Designing a helical minibinder against a Pedobacter response regulator

This site on a response regulator from Pedobacter asks a binder to do two chemically different things in a small space. Its helices and loops expose a strip of isoleucine, leucine and valine side chains, with carboxylates at both ends. A partner has to cover the greasy middle without stranding those negative charges against a surface that cannot compensate them.

The target sequence is: MGKKILAIDDDIDILSIFQLVLEEDGFEVITSQIGISPEALSLMLPDLILLDINIDGFPKSGVDICTEYKMHKAVEHVPVLLVSSEHNLEMLAASCKANGFLSKPFNITELTNKVKEFVSSEIN

The starting binder, a helical design of 90 residues, is: MEKELIKEIREYMREVAEEFMDEARRAVEEKGKEKAKREVLALLYEFVMEMKEFVKEVAEEYPDEVASFAEDEKAKEVAELFDLAKELMQ

Computed backbone of the complex, before any changes:
């Protein structure tokens, strides 16, 4: 496949699940327990970002991070999926111009289908 | 006292882990490795989430030292679940 996914979430169990599930589908998965600056992101250039809203121990929320990415010309094109248990997740995603969202808890079919919406459409 | 509760927490975690292992191995035996991969991954997620939810409930009801023990037990068992899942899917 060759598509690269960056997953940002402070929960190591969730990151490990993302990695194992998505690598089985042929994606390259890079994980981080903290936020990634737009500058660092511009050197990675993932095809999709899975971004948790609440990142324990990091000074910015996923909403803030997504806003920064969408305002940064080098990375504004990279799709962002917010992943969160917040009841107002759809509104939060709209507020930071995220490309989509995935509610926690999810099952692996929901995860893989949502990811493929963004990565598969870019192939052809 | 905490000793009996700690024993019950450990036992529960082990039972959940063993149920995953039995179901995952059975899936591979019945379907073969390739066809069972998605089922093994789904089982892994479900059982990891079950353990995480249990730890959250313990943390809401009991003192910090009990909650810390439950988190440590979950981490140990989850590592075993991941190891087995990877082995079965190779």
């Amino acid at each position: 496949m060759g598509k690269k996914i960056l997953a940002i979430d402070d929960d190591i169990d969730i990151l490990s699940i993302f990695q194992l599930v998505l690598e089985e589908d042929g994606f390259e998965v890079i994980t981080s327990q903290i936020g990634i600056s737009p500058e660092a992101l511009s050197l990675m250039l993932p095809d999709l970002i899975l971004l948790d809203i609440n990142i324990d121990g990091f000074p910015k929320s996923g909403v803030d991070i997504c806003t920064e990415y969408k305002m940064h010309k080098a990375v504004e094109h990279v799709p962002v999926l917010l992943v969160s248990s917040e009841h107002n997740l759809e509104m939060l995603a709209a507020s930071c111009k995220a490309n989509g969202f995935l509610s926690k808890p999810f099952n692996i079919t929901e995860l893989t289908n949502k990811v493929k919406e963004f990565v598969s459409s870019e192939i052809n | 006292m905490e000793k009996e509760l700690i024993k019950e927490i450990r036992e529960y975690m082990r039972e959940v882990a063993e149920e995953f292992m039995d179901e995952a191995r059975r899936a591979v035996e019945e379907k073969g490795k390739e066809k069972a991969k998605r089922e093994v991954l789904a089982l892994l997620y479900e059982f990891v989430m079950e353990m995480k939810e249990f730890v959250k409930e313990v943390a809401e009801e009991y003192p910090d030292e009990v909650a810390s023990f439950a988190e440590d037990e979950k981490a140990k068992e989850v590592a075993e679940l991941f190891d087995l899942a990877k082995e079965l899917m190779q």

All structures and outcomes here come from a computational model, so they are plausible predictions that no experiment has checked.

The target's hydrophobic strip comprises Ile14, Ile17, Leu20, Val21 and Ile108, beside a loop containing Pro105, Phe106 and Asn107. Asp11 and Asp13 lie at one end, Glu24 and Asp25 at the other. The binder presents its second and third helices to this surface. Mutations are always in the binder, and each variant is compared with the baseline, the best design up to that point.

With Leu41→Tyr, predicted affinity falls below the baseline. Leu41, on the second helix, rests against the target's Leu20, Val21 and Glu24, and tyrosine reaches the same residues. Farther along, however, binder Met49 loses target Ile14 and binder Lys52 loses Asp13, while binder Glu34 comes close to the like-charged Glu24. The rigid ring may shift the helix, so the leucine stays.

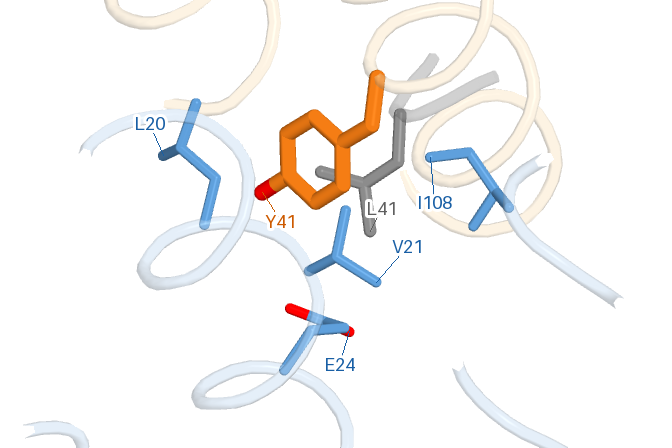
Leu41→Tyr beside target Leu20, Val21, Glu24 and Ile108, with the old side chain gray, the new one orange and target residues blue. These views use one predicted model apiece and draw its polar contacts as dashes; the text counts only contacts that most of the models share.

Together, Lys35→Glu, Leu44→Asp, Glu71→Asp and Val78→Leu make a much poorer predicted binder, which the model cannot place reliably. Positions 35 and 71 have no steady contact in the baseline, and Val78 only grazes the target's Asp13. Leu44 sits on target Ile17, so burying a carboxylate there is the obvious suspect, though the variant does not isolate it.

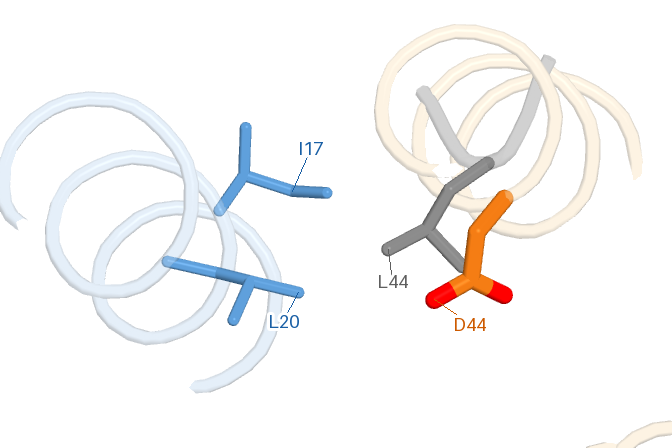
Leu44→Asp near target Ile17 and Leu20, with the variant laid onto the earlier design's pose.

Phe82→Ala seems to hurt binding badly in the model. From the third helix, the ring covers the target's Ser16, Ile17 and Leu20, whereas alanine hardly reaches Leu20. Binder Val48 and Val78 pick up contacts, but Tyr45, Met49 and Lys52 give some up. I infer that this position needs more hydrophobic bulk than a methyl group supplies.

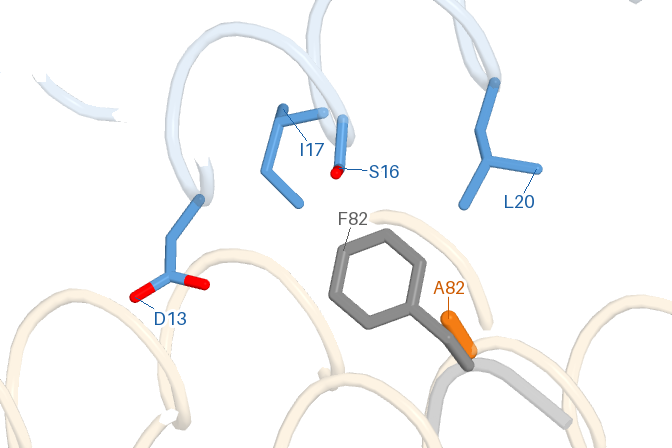
Phe82→Ala opposite target Asp13, Ser16, Ile17 and Leu20.

Predicted binding deteriorates sharply after Lys52→Arg, Lys74→Asn and Met89→Ala, and no dependable binding mode emerges. In the baseline, Lys52 forms salt bridges with the target's Asp11 and Asp13, Lys74 pairs with Asp13, and Met89 lies against Leu20. The variant removes a positive charge and a hydrophobic side chain while reshaping another cation, and any of these could contribute.

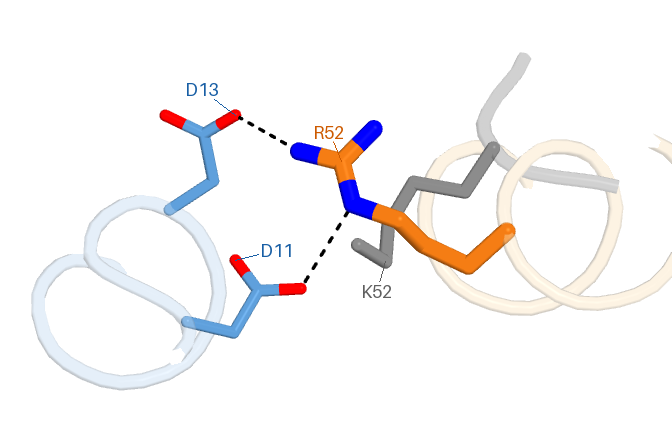
Lys52→Arg near target Asp11 and Asp13.

The binder bearing Arg38→His is predicted to underperform the baseline. Arginine, on the second helix, makes a salt bridge to the target's Asp25; histidine leans on Ile108 instead. The lost ion pair is a tempting explanation, but a single substitution cannot separate the cost of removing arginine from that of introducing histidine.

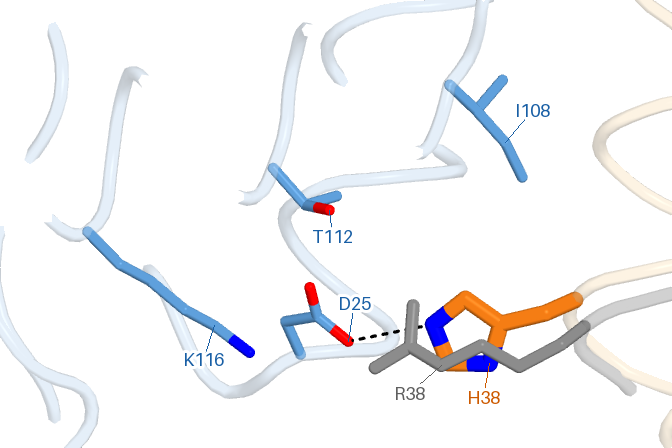
Arg38→His among target Asp25, Ile108, Thr112 and Lys116.

Applied to the baseline, Lys74→Arg favors binding in the prediction. Both side chains form a salt bridge from the third helix to the target's Asp13, but the flat guanidinium may meet the carboxylate with better geometry. Binder Phe82 also gains Asp13, although Met49 and Met89 lose their contacts and Glu34 approaches target Glu24, so the contacts only partly explain the gain. Arg74 is carried forward.

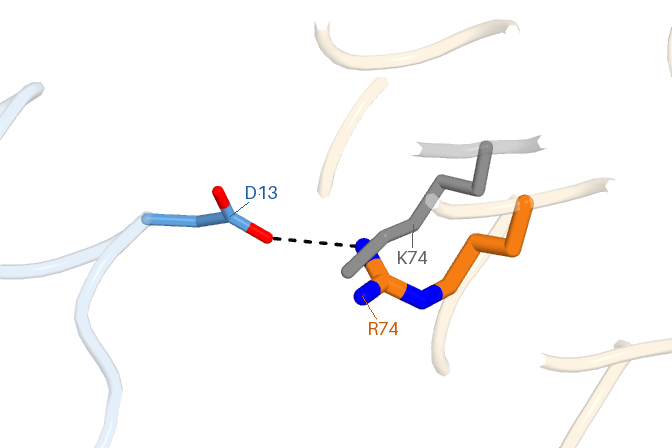
Lys74→Arg next to target Asp13.

For Tyr45→Trp, Val48→Leu and Lys86→Tyr, computed affinity drops far below the baseline. Tyr45 lies on the target's Ile17 and Phe106 and hydrogen-bonds to the Phe106 backbone. Tryptophan keeps all this and adds Ile14, Phe18 and Ile108. Leu48 spreads from Ile17 onto Asp13 and Ile14, and Tyr86 touches Leu20 as the lysine does. Yet binder Phe82 comes off Leu20. Perhaps the added bulk props the helices away; a larger footprint need not be a better fit.

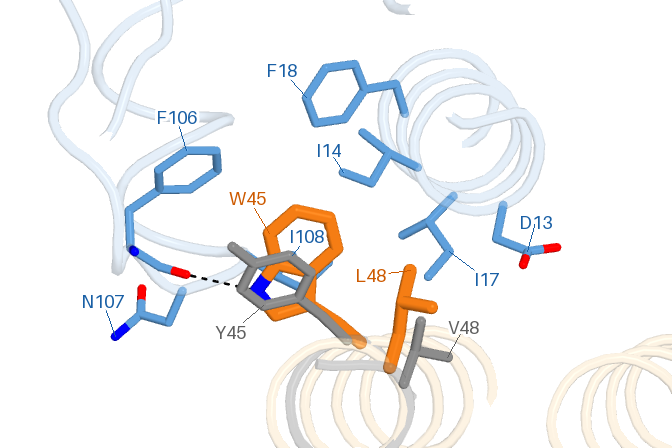
Tyr45→Trp and Val48→Leu with target Asp13, Ile14, Ile17, Phe18, Phe106 and Ile108.

Combining Lys37→Phe, Arg38→Gly, Ala42→Leu and Phe82→Leu gives a far weaker predicted binder whose position on the target is uncertain. Lys37 had paired with the target's Glu24, Arg38 had only brushed Asp25 and Thr112 in this baseline, Ala42 had rested on Ile108, and Phe82 had spanned Asp13 to Leu20. Losing cations beside an acidic patch and putting glycine in a helix are both plausible costs, but the blame cannot be divided.

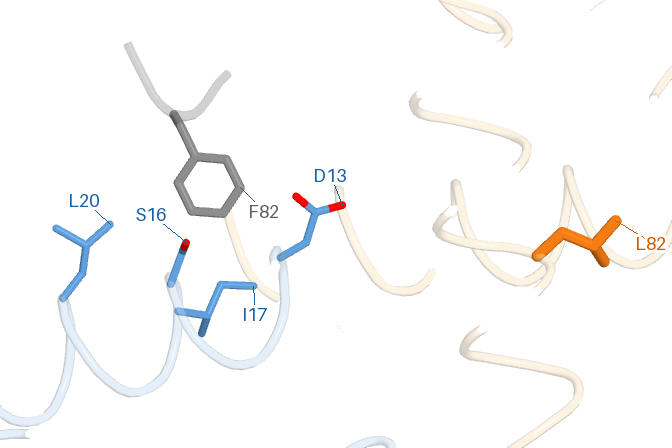
Phe82→Leu near target Asp13, Ser16, Ile17 and Leu20, with the variant superimposed on the earlier design's pose.

The set Arg26→Lys, Leu41→Met, Ala42→Gln and Leu84→Phe seems to help binding in the model. Positions 26 and 84 make no steady target contact before or after. Flexible Met41 keeps the target's Leu20 and Val21 and also reaches Glu24. Gln42 keeps alanine's contact with Ile108, adds Asn107 and hydrogen-bonds to the Ile108 backbone, a natural job for an amide. Binder Met89 regains Leu20, while Phe82 loses Leu20 and Asp13. The new hydrogen bond is an attractive but unisolated explanation, and all four mutations enter the baseline.

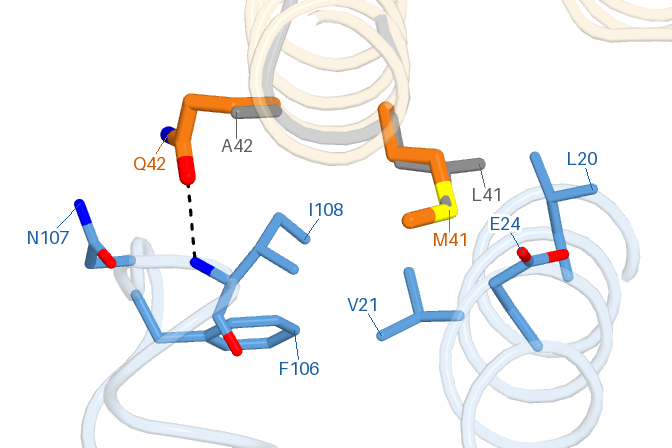
Leu41→Met and Ala42→Gln facing target Leu20, Val21, Glu24, Phe106, Asn107 and Ile108.

After Leu44→Pro, Tyr45→His, Arg74→Tyr and Phe82→Leu, predicted binding worsens greatly, and the model finds no convincing complex. The original residues at 44, 45 and 82 all converge on the target's Ile17, and Arg74 pairs with Asp13. Proline may also distort the second helix just where Tyr45 meets the Phe106 backbone. Too much changes to single out a cause.

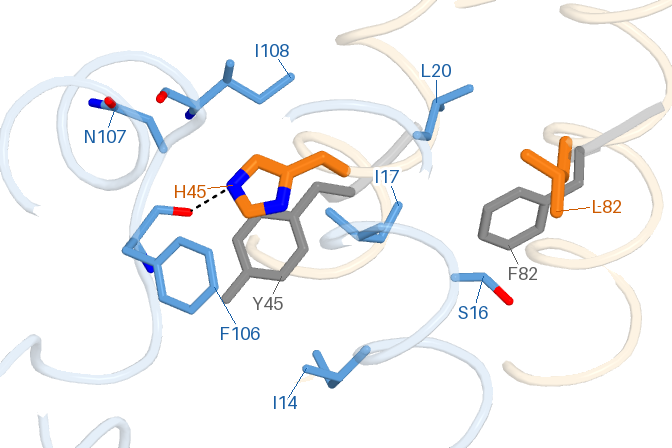
Tyr45→His and Phe82→Leu with target Ile14, Ser16, Ile17, Leu20, Phe106 and Ile108.

The binder with Glu18→Arg is expected to perform like the baseline. Neither side chain has a steady target contact from this first-helix position. Added positive charge apparently achieves little so far from the site, and the mutation is not kept.

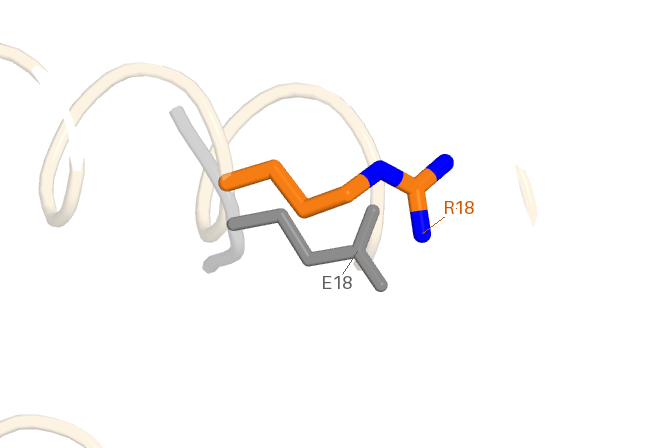
Glu18→Arg, with no target residue close enough to be drawn.

Introducing Lys37→Glu, Met41→Phe, Arg74→Asp and Val78→Met strongly disfavors predicted binding. Glu37 trades a salt bridge with the target's Glu24 for like-charge proximity to Glu24 and Asp25, and Asp74 does the same at Asp13. Phe41 adds Ile108 to methionine's contacts and Met78 settles onto Asp13, while binder Met89 leaves Leu20. Repulsion at both ends of the site is the likeliest reading, though the bulkier residues may share the cost.

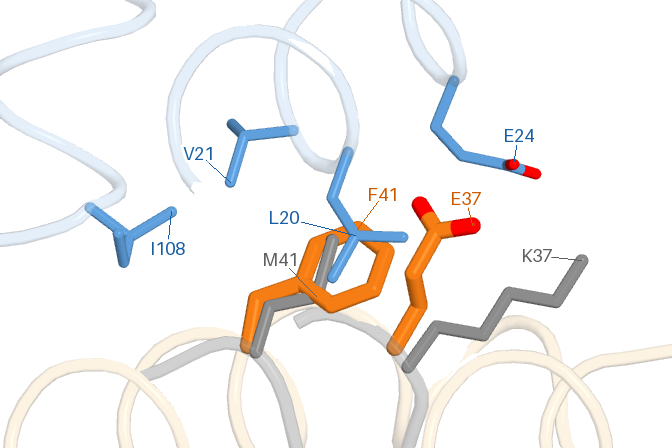
Met41→Phe and Lys37→Glu beside target Leu20, Val21, Glu24 and Ile108.

With Arg38→Leu, Arg74→His and Lys86→Arg, predicted affinity is roughly retained. Leu38 gives up a salt bridge to the target's Asp25 and a hydrogen bond to Thr112, and just skims Ile108 and Thr109. His74 replaces the ion pair at Asp13 with a hydrogen bond and close packing. Arg86 stays on Leu20, which binder Phe82 regains. A neutral hydrogen-bond partner may therefore suffice at 74, unless the other mutations compensate. The baseline is unchanged.

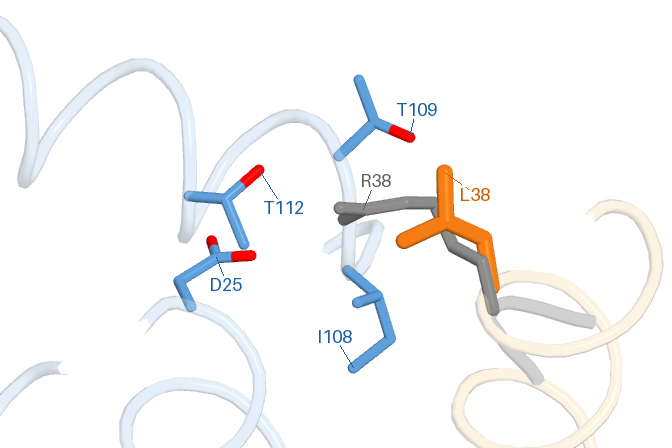
Arg38→Leu near target Asp25, Ile108, Thr109 and Thr112.

Glu61→Lys yields an equivalent binder in the calculation. The position is on the second helix but makes no steady target contact with either charge, which probably explains the indifference. Glu61 stays.

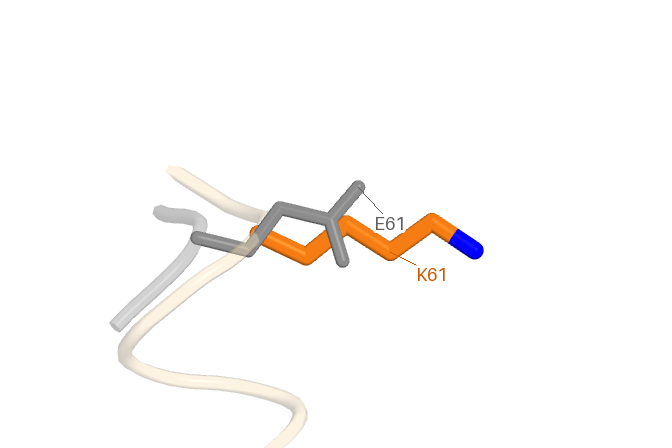
Glu61→Lys, which has no target residue near enough to show.

Val40→Ile, Ala75→His and Phe82→Leu together appear to strengthen predicted binding. Position 40 remains out of contact. His75, on the third helix, reaches a surface that alanine misses, lying against the target's Ile12 and Asp13 and hydrogen-bonding to Asp13. Leu82 covers Leu20, where the ring had covered Ser16 and Ile17. Binder Val48 now meets Ile17, Lys52 meets Ile14, and Arg74 extends its salt bridging to Asp11. All three mutations are kept, with shared credit. Leu82 also appeared in two unsuccessful variants, which shows how poorly a combination reports on one member.

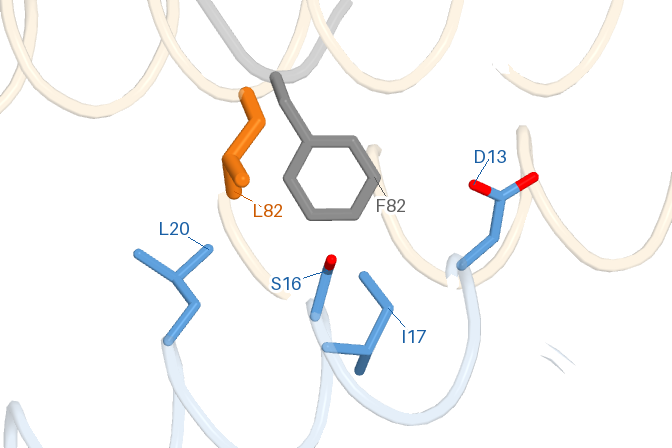
Phe82→Leu opposite target Asp13, Ser16, Ile17 and Leu20.

Following Lys37→Arg, Arg38→His, Tyr45→Asn and Val78→Leu, computed binding deteriorates severely, with no reliable placement on the target. In the baseline, Lys37 and Arg38 pair with the target's Glu24 and Asp25, and Val78 rests on Asp13. Tyr45 spans Ile17, Pro105, Phe106 and Ile108, a surface that small, polar asparagine is unlikely to cover. That makes it a leading suspect, although His38 was already unfavorable alone.

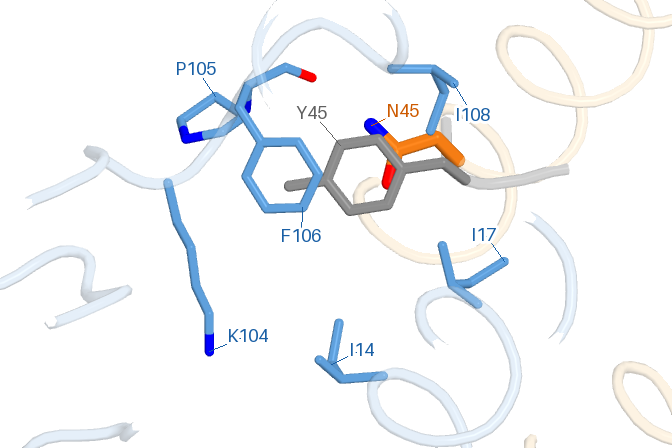
Tyr45→Asn near target Ile14, Ile17, Lys104, Pro105, Phe106 and Ile108, with the variant laid onto the earlier design's pose.

The binder carrying Arg38→Thr is predicted to match the baseline. Threonine abandons the target's Asp25 and Ile108 and only grazes Thr109, and binder Lys52 slips off Ile14. The Asp25 salt bridge thus looks dispensable here. Histidine's earlier penalty may reflect its ring or the different background; the contacts do not say. Arg38 is retained.

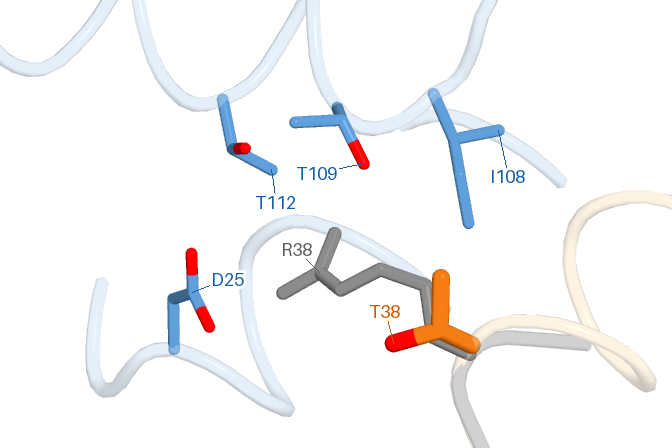
Arg38→Thr near target Asp25, Ile108, Thr109 and Thr112.

The best design combines Arg26→Lys, Val40→Ile, Leu41→Met, Ala42→Gln, Lys74→Arg, Ala75→His, Phe82→Leu and Leu84→Phe. It is predicted to bind far better than the starting design, with a confidently modelled interface.

Its sequence is: MEKELIKEIREYMREVAEEFMDEARKAVEEKGKEKAKREIMQLLYEFVMEMKEFVKEVAEEYPDEVASFAEDERHKEVAELLDFAKELMQ

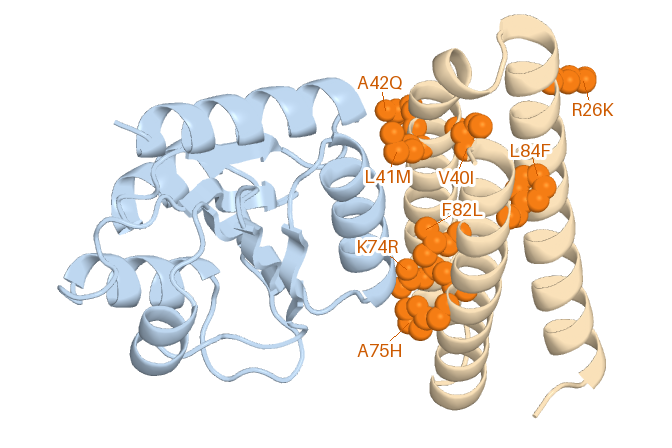
The whole final complex, with the target pale blue, the binder pale orange and side chains that differ from the start as orange spheres.

The predictions favor a binder that covers the hydrophobic strip with well-fitted side chains. Binder Leu44, Tyr45 and Val48 surround target Ile17, while Met41, Leu82 and the aliphatic stem of Lys86 cover Leu20. Position 41 seems to prefer a nonaromatic hydrophobe, and position 82 accepts phenylalanine or leucine but not alanine. Tyr45 and Gln42 add hydrogen bonds to the target backbone at Phe106 and Ile108. Every variant replacing Tyr45 fares much worse in the model, though none changes it alone.

At the acidic ends, the predictions favor cations and hydrogen-bond donors: binder Lys52, Arg74 and His75 around target Asp11 and Asp13, and Lys37 against Glu24. Position 38 is more forgiving, though histidine does poorly there, and charge reversals at 18 and 61 make little difference. The model argues against carboxylates facing either acidic patch or Ile17, proline or glycine in the contacting helix, and enlarging several central side chains at once, although each of these warnings rests on combined mutations.